# Fitting a helical minibinder to an HD family hydrolase

This site on an HD family hydrolase poses a mixed chemical problem: a binder must cover hydrophobic helix faces while accommodating the charged arginines beside them. The starting design is a 65-residue minibinder with three helices. All structures here are predicted, and every verdict on binding is computed from them rather than measured.

Target sequence: MKNETLNIRQQYATAAMQALIISGLNTGAWDDYADLGKSAYRIADAMIDSELLATCVEFKLQQEPAFHYIRTHSGRHFCYEAISLDAIDIDDIAQALSNICRFAGHLDDFYSVAQHSVLVSRLVPPELALEALLHDASEAYCQDIPAPLKALLPDYRDIEASVDNVIRSLFGLPLAHSPEVKHADLVMLATERRDLGIDDGDKWDILDGIAPTDEFVIHPLNPRQARQLFIARFNELWRIRVEQRRQEMLGDSTP

Starting binder: MKFTEKEMEDLINIMVKIAKDKGSLEDKIEIVRKEIKKLKVSKEVLNAYLDILSPFLDFLDVMSQ

The two are predicted to dock like this:
Amino acid sequence: MKNETLNIRQQYATAAMQALIISGLNTGAWDDYADLGKSAYRIADAMIDSELLATCVEFKLQQEPAFHYIRTHSGRHFCYEAISLDAIDIDDIAQALSNICRFAGHLDDFYSVAQHSVLVSRLVPPELALEALLHDASEAYCQDIPAPLKALLPDYRDIEASVDNVIRSLFGLPLAHSPEVKHADLVMLATERRDLGIDDGDKWDILDGIAPTDEFVIHPLNPRQARQLFIARFNELWRIRVEQRRQEMLGDSTP
Amino acid sequence: MKFTEKEMEDLINIMVKIAKDKGSLEDKIEIVRKEIKKLKVSKEVLNAYLDILSPFLDFLDVMSQ
Repeated sequence: MKNETLNIRQQYATAAMQALIISGLNTGAWDDYADLGKSAYRIADAMIDSELLATCVEFKLQQEPAFHYIRTHSGRHFCYEAISLDAIDIDDIAQALSNICRFAGHLDDFYSVAQHSVLVSRLVPPELALEALLHDASEAYCQDIPAPLKALLPDYRDIEASVDNVIRSLFGLPLAHSPEVKHADLVMLATERRDLGIDDGDKWDILDGIAPTDEFVIHPLNPRQARQLFIARFNELWRIRVEQRRQEMLGDSTP
Repeated sequence: MKFTEKEMEDLINIMVKIAKDKGSLEDKIEIVRKEIKKLKVSKEVLNAYLDILSPFLDFLDVMSQ
């Protein structure tokens, strides 16, 4: 693994292959996977011909191996200088987020980003639920850095934004964060303040006009429970979106 | 289930066609509608195609932004 950077043709082939795999090719739709690679490159060449990423990341001459990477739970190398689509995997995201505590660990009990993400996904309209579930997915690679510290780290924010953009692209989500998801995140912060023993009695200006939800009380889950909940929610939401798009492709999308 | 070679080639040709199209998401969906009507495949195979094409359309839409 000397180089995690892929040229644009390879990046598009990876995206095509992931679409084929994520859609449930585990049903055995291929006789073997040798032809999958050739097919992925045919699709990649079509995307290049259409100039889909006219402003995409240019492949620069790369004479040096990538130096700044982590090994993820699945064994993938995630390189921060050159984020590859095939370095991102939903099981790695769920694993990492379920082991990352909210509030930098300053709670009495462990409370994960994964559980937070599932709960936020339940506070938005169904069509925004997948975006909400994945709104903090970049933290699987960047950690949950407190906003005051992040404000002092512009290079970190640039890297996190790049990771967020790649994740959103991979999962077919708008690159701009939806206002309704941002609002749900604030409702969740208010709810976390209420339920997790961190209401200090002081006014939190960011929560001005924001009430906690009445729909539930937060009971912190351990990492294994939070991971299972996150994956189950992802699979549920992914299936719903696939079914909606299926109806559009069949022409049955009337009222 | 397993695709035959023809079933695989038919799917890949649709994916290539929508990837080449420079139009909107709606334009690409219309291409899929037209192509699947030409197909003579089982309901099971068609459902598998739609499961693959759905996330691919969403990916193409994001990449065109």

Each trial makes replacements in the reference, meaning the best design so far. Residues belong to the binder unless identified as the target's.

## The end of helix 3 and the hydrophobic faces

Trial 1 makes V62Y/S64I at the end of helix 3, where V62 nestles against target S169, G172, L173 and L175, and S64 grazes target L52. The model suggests that the pair leaves affinity lower than before. No reliable pose emerges, though tyrosine may be too bulky for the space around valine.

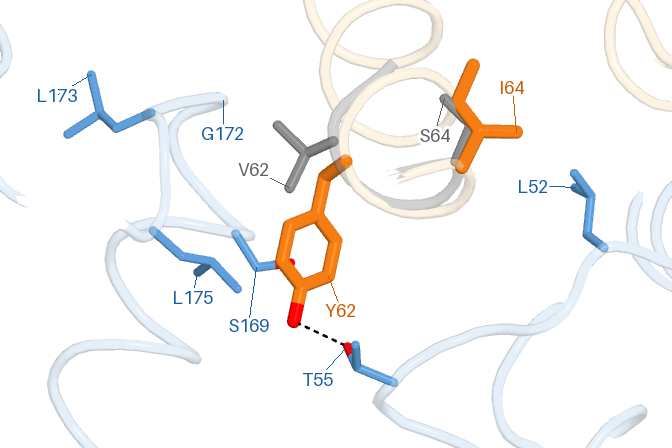
V62Y/S64I near target L52, S169 and L173, with old side chains gray, new ones orange and target residues blue. The close-ups each come from a single predicted structure, whose polar contacts are dashed; the text follows the consensus of the predictions, so the two can differ.

Trial 2 examines I12N/K20N/F59Q. In helix 1, I12 touches target S39 and I43, and K20 touches target A46; in helix 3, F59 meets target A15, M47, L85 and S169. Predicted binding is greatly diminished, and the pose is uncertain. Polar amides probably cover these largely hydrophobic surfaces poorly, but no single replacement can be blamed.

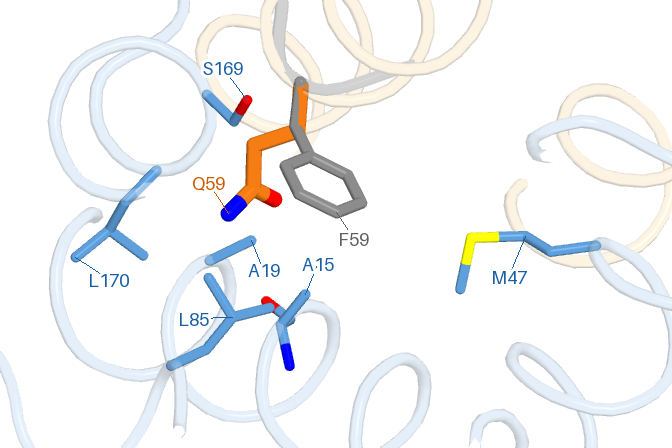
F59Q laid onto the earlier pose, among target A15, M47, L85 and S169.

Trial 3 makes L25F/M63K. L25 in helix 2 brushes target R245, while M63 in helix 3 rests on target Y12. Following these replacements, the target is expected to be bound far worse than by the reference. The geometry is unresolved; lysine may lose a hydrophobic contact, or phenylalanine may disturb the binder's fold.

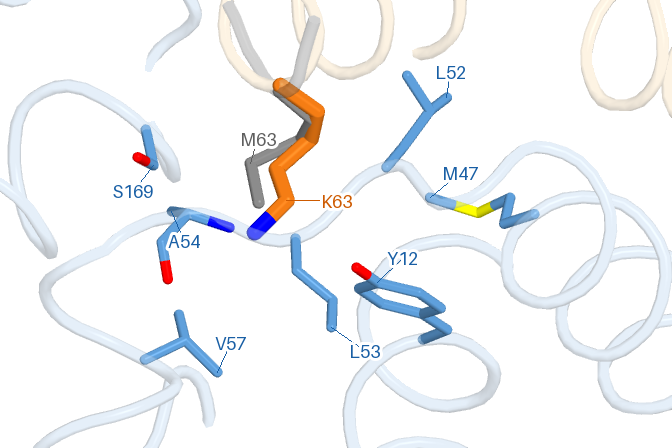
M63K near target Y12, M47, L52 and V57.

Trial 4 combines I12V/L50E/F56V. I12 lies against target S39 and I43. In helix 3, L50 contacts target R246, M249 and L250, and F56 contacts target A16, A19 and I43. The variant's modelled grip is much looser, with no dependable pose. Smaller side chains plausibly leave gaps, and glutamate may suit its nonpolar neighbours poorly despite the nearby arginine.

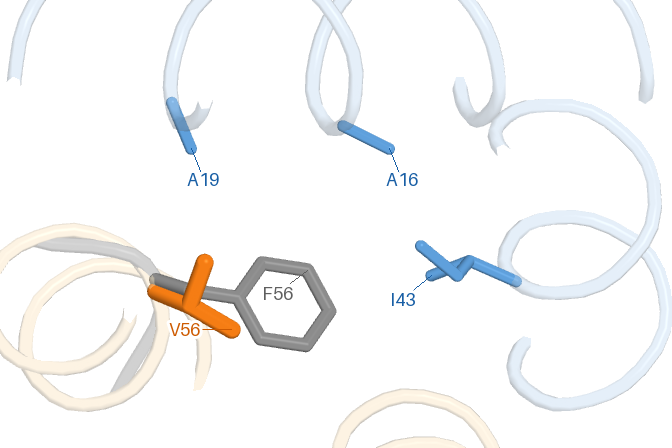
F56V laid onto the earlier pose, beside target A16, A19 and I43.

Trial 5 makes L46G/L50I/V62L along helix 3. L46 skims target L250, L50 meets target R246, M249 and L250, and V62 sits by target S169 and the following loop. Versus the reference, this variant is predicted to be a far weaker binder. Its placement is uncertain. Glycine may destabilize the helix, and even the conservative replacements could spoil the fit.

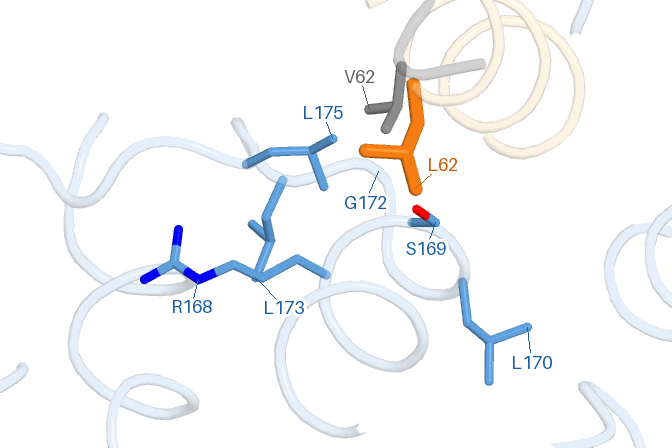
V62L laid onto the earlier pose, near target S169, G172, L173 and L175.

Trial 6 makes M8I/P55A/V62F. M8 in helix 1 touches target W30, P55 in helix 3 touches target W238, and V62 faces target S169 and its adjoining loop. The model suggests that these replacements lower affinity. There is no trustworthy pose, so crowding at position 62 is only one candidate cause, alongside poorer packing on either tryptophan.

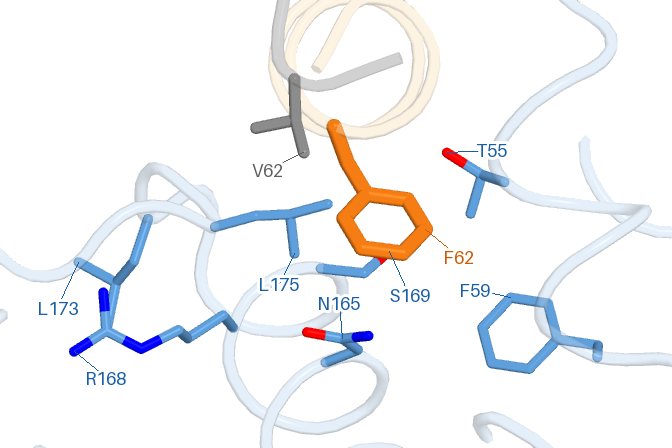
V62F near target T55, R168, S169 and L173.

## The N-terminal loop

Trial 7 examines F3R alone. F3 leans on target W30 and shares a backbone hydrogen bond with target A29. Computed binding is diminished, so the starting design remains the reference. The new contacts are uncertain, but arginine can make the same backbone bond, which points to the lost aromatic ring or added charge as the likely cause.

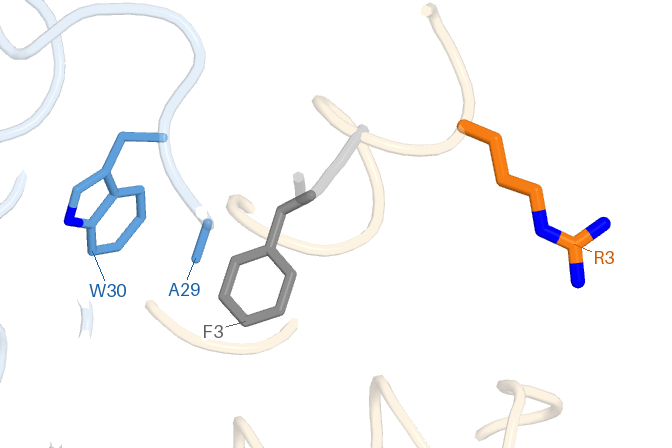
F3R laid onto the earlier pose, beside target A29 and W30.

## Helix 3 along the target's arginine-rich helix

Trial 8 makes S54G in the middle of helix 3, where serine presses against target V242 and R245. Following this replacement, the target is predicted to be bound far better, and the variant becomes the reference.

G54 only brushes target R245 and M249. Elsewhere, P55 gains packing against target V242 and M63 against target L52, while F56 loses its packing on target A16 and D58 on target R241. Glycine usually costs helix stability, but removing the side chain here probably lets the two helices settle together more comfortably.

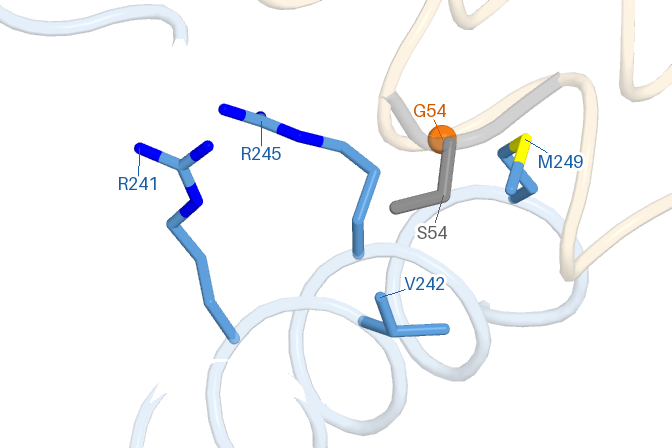
S54G facing target R241, V242, R245 and M249.

Trial 9 makes N47E earlier in helix 3; in the starting design, this asparagine packs against target R246 and hydrogen-bonds to it. The variant's predicted grip is looser than the reference's. E47 scarcely reaches that arginine, although D58 regains packing on target R241. An opposite charge apparently cannot substitute for a well-placed amide.

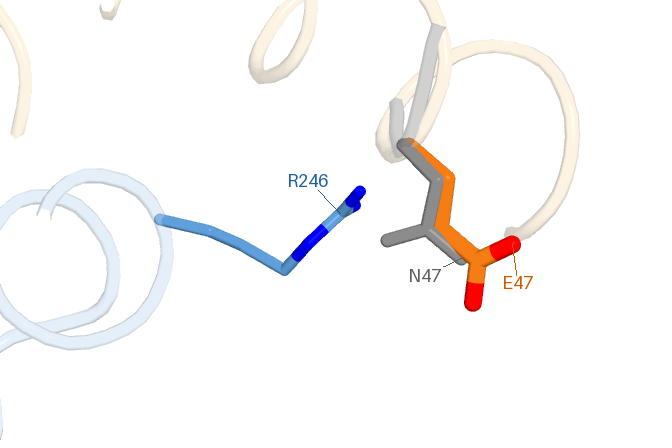
N47E beside target R246.

Trial 10 makes G54W, where glycine lightly touches target R245 and M249. Versus the reference, this variant is expected to be much the weaker binder. No convincing pose is found. Since glycine also outperforms serine, the simplest inference is that there is little room for a side chain.

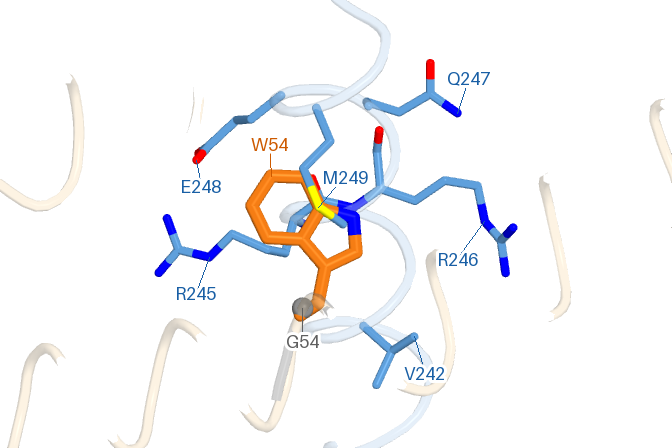
G54W laid onto the earlier pose, among target V242, R245, R246 and M249.

## Packing across helices 2 and 3

Trial 11 combines L53I/V62A/M63L. L53 touches target M249, and M63 touches target Y12, L52 and A54. V62 contacts target S169, G172, L173 and L175, with a backbone hydrogen bond to target T55. The model suggests that the combination leaves affinity higher, and all three replacements carry forward.

I53 retains target M249, A62 keeps only target S169 and G172, and L63 lies against target A54 and V57. D58 also recovers packing on target R241. A smaller residue at 62 may help the helix end settle, though its contribution is not isolated.

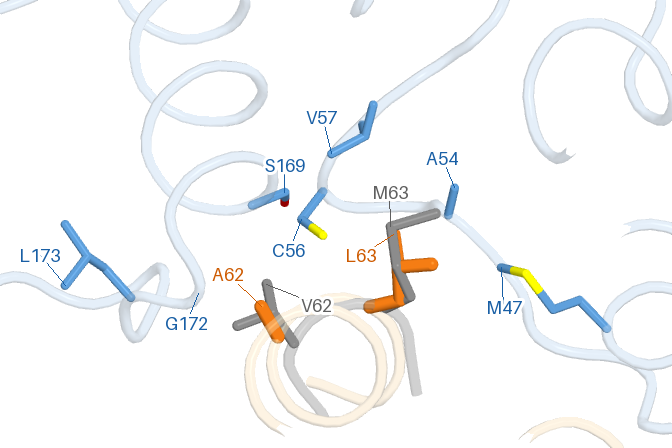
V62A/M63L near target A54, V57, S169 and G172.

Trial 12 examines G54E/L57V. G54 grazes target R245 and M249, and L57 packs against both. Modelled binding is sharply diminished, leaving no reliable pose. Any attraction between glutamate and arginine seems insufficient, consistent with limited space at 54, although shortening L57 could also matter.

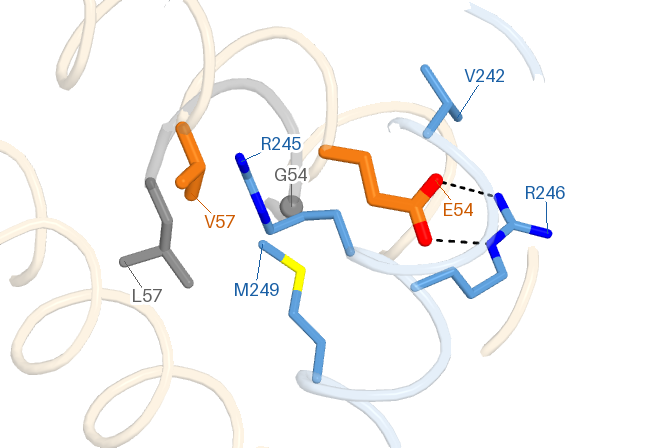
G54E/L57V opposite target V242, R245, R246 and M249.

Trial 13 makes R33W/I53L/A62Q. R33 in helix 2 hydrogen-bonds to the backbone of target E248 and, like I53, touches target M249; A62 meets target S169 and G172. Following these replacements, the target is expected to be bound far worse. The contacts cannot be assigned, but losing the arginine's hydrogen bond and enlarging position 62 are both plausible costs.

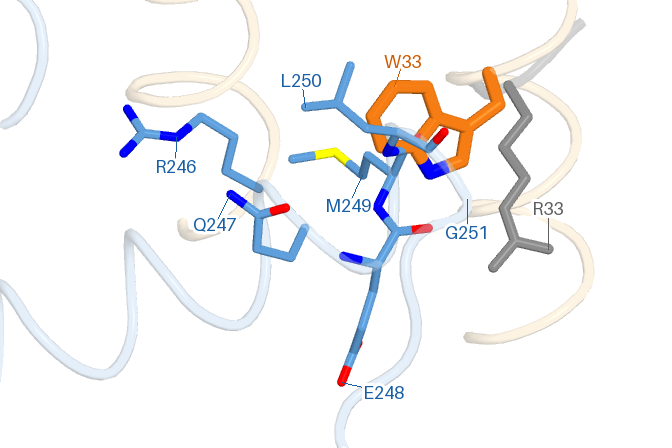
R33W laid onto the earlier pose, near target E248, M249 and G251.

## Hydrophobic contacts and the polar rim

Trial 14 makes K22D/F59Y. K22, in the loop after helix 1, touches target S50, while F59 contacts target A15, L85 and S169. The variant's computed grip is looser than before. D22 has no stable partner, and Y59 retains only target S169. D51 and P55 lose packing on target V242, as does A62 on target S169. The added hydroxyl may fit this hydrophobic patch poorly and shift the binder, though K22D could contribute.

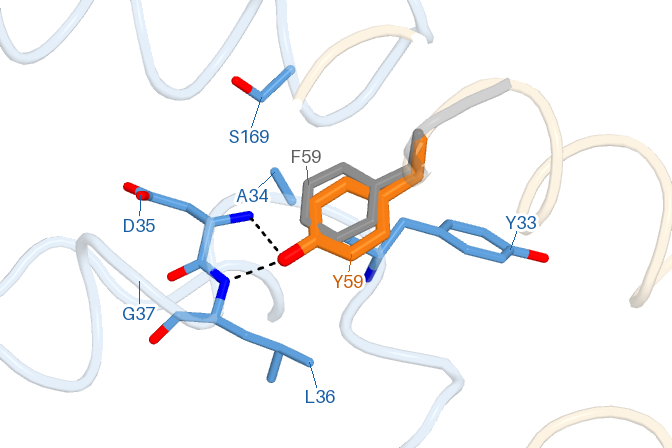
F59Y with the old binder laid onto the new pose, showing target Y33, L36 and S169.

Trial 15 makes I36V/L63M. I36 in helix 2 skims target M249 and L250, and L63 rests on target A54 and V57. Versus the reference, the variant is predicted to be about an equally good binder, and it is not kept. V36 brushes target M249, and M63 meets target Y12 and L52. L46, N47 and I52 gain packing on target L250, R246 and L20, respectively. Position 63 seems to accept either hydrophobic side chain.

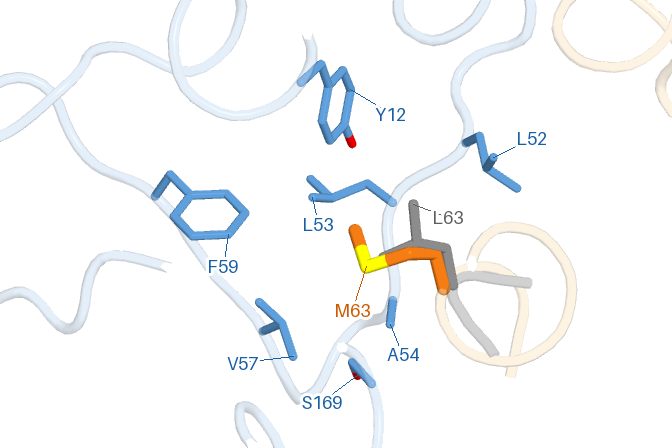
L63M among target Y12, L52, A54 and V57.

Trial 16 makes K2E/F3Y in the N-terminal loop, where K2 forms a salt bridge with target D31 and F3 touches target A29. The model suggests that the pair raises affinity, and this variant becomes the reference.

Y3 keeps the contact with target A29, while N47 gains packing on target R246 and F59 on target L170. Yet E2 gives up the salt bridge and sits near the like charge of target D32. The local contacts do not explain the improvement.

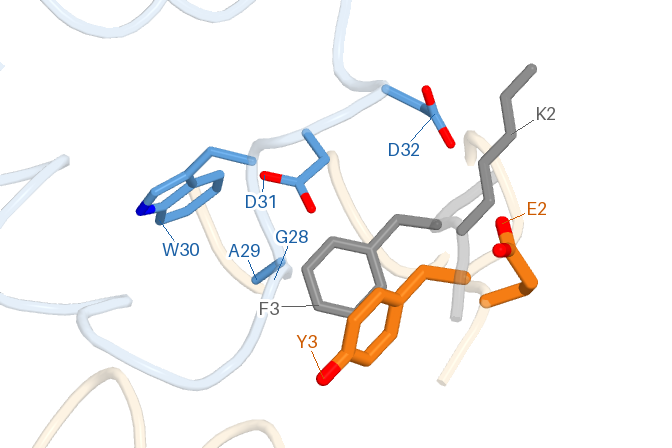
K2E/F3Y beside target A29, W30, D31 and D32.

Trial 17 examines I29V/D51K. I29 in helix 2 touches target M249; D51 in helix 3 packs against target V242 and R246, forming a salt bridge with the latter. Predicted binding is greatly diminished.

V29 contacts target E248 and M249, while K51 keeps only target V242. N47 trades packing for a hydrogen bond to target R246, and L25 and Q65 gain contacts with target R245 and P174, respectively. Reversing the charge beside an arginine is the likelier cause, though it is not tested alone.

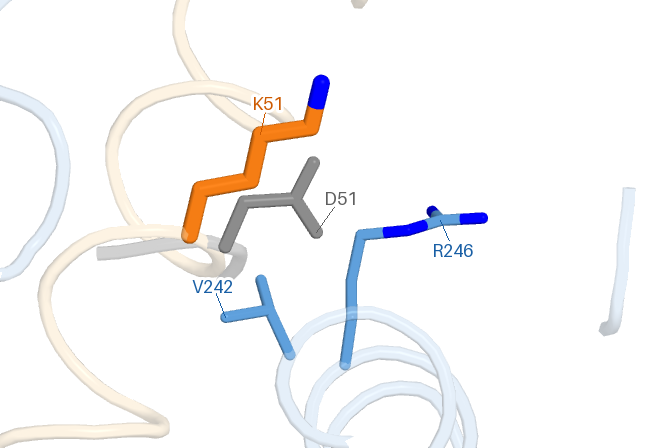
D51K beside target V242 and R246.

## The interface as a whole

The best design comes from trial 16. It carries K2E/F3Y/L53I/S54G/V62A/M63L and is predicted to bind far better than the start, with a confidently modelled interface.

Final binder: MEYTEKEMEDLINIMVKIAKDKGSLEDKIEIVRKEIKKLKVSKEVLNAYLDIIGPFLDFLDALSQ

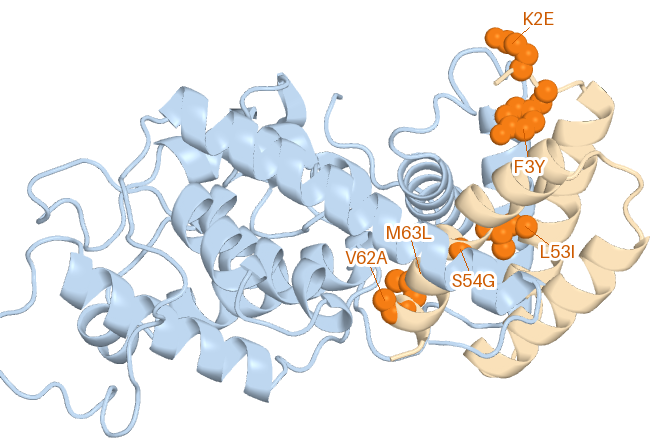
The final complex, with the target pale blue, the binder pale orange and side chains that differ from the start as orange spheres.

The predictions favor a close-fitting helix 3, and the clearest evidence is for glycine at 54, opposite target R245 and M249. Around it, L50, I53 and L57 cover target M249, and P55 meets target W238 and V242. Acidic D51 pairs with target R246, and D58 with target R241 and R245, yet neutral asparagine does better than glutamate at 47. In helix 1, E9 and N13 engage target R42, although neither is varied.

With less certainty, because most replacements come in groups, the predictions favor hydrophobic I12, phenylalanine at 56 and 59, alanine at 62, leucine or methionine at 63, and an aromatic ring at 3. They argue against bulk at 54 or 62, a positive charge at 51, and polar groups on the hydrophobic faces.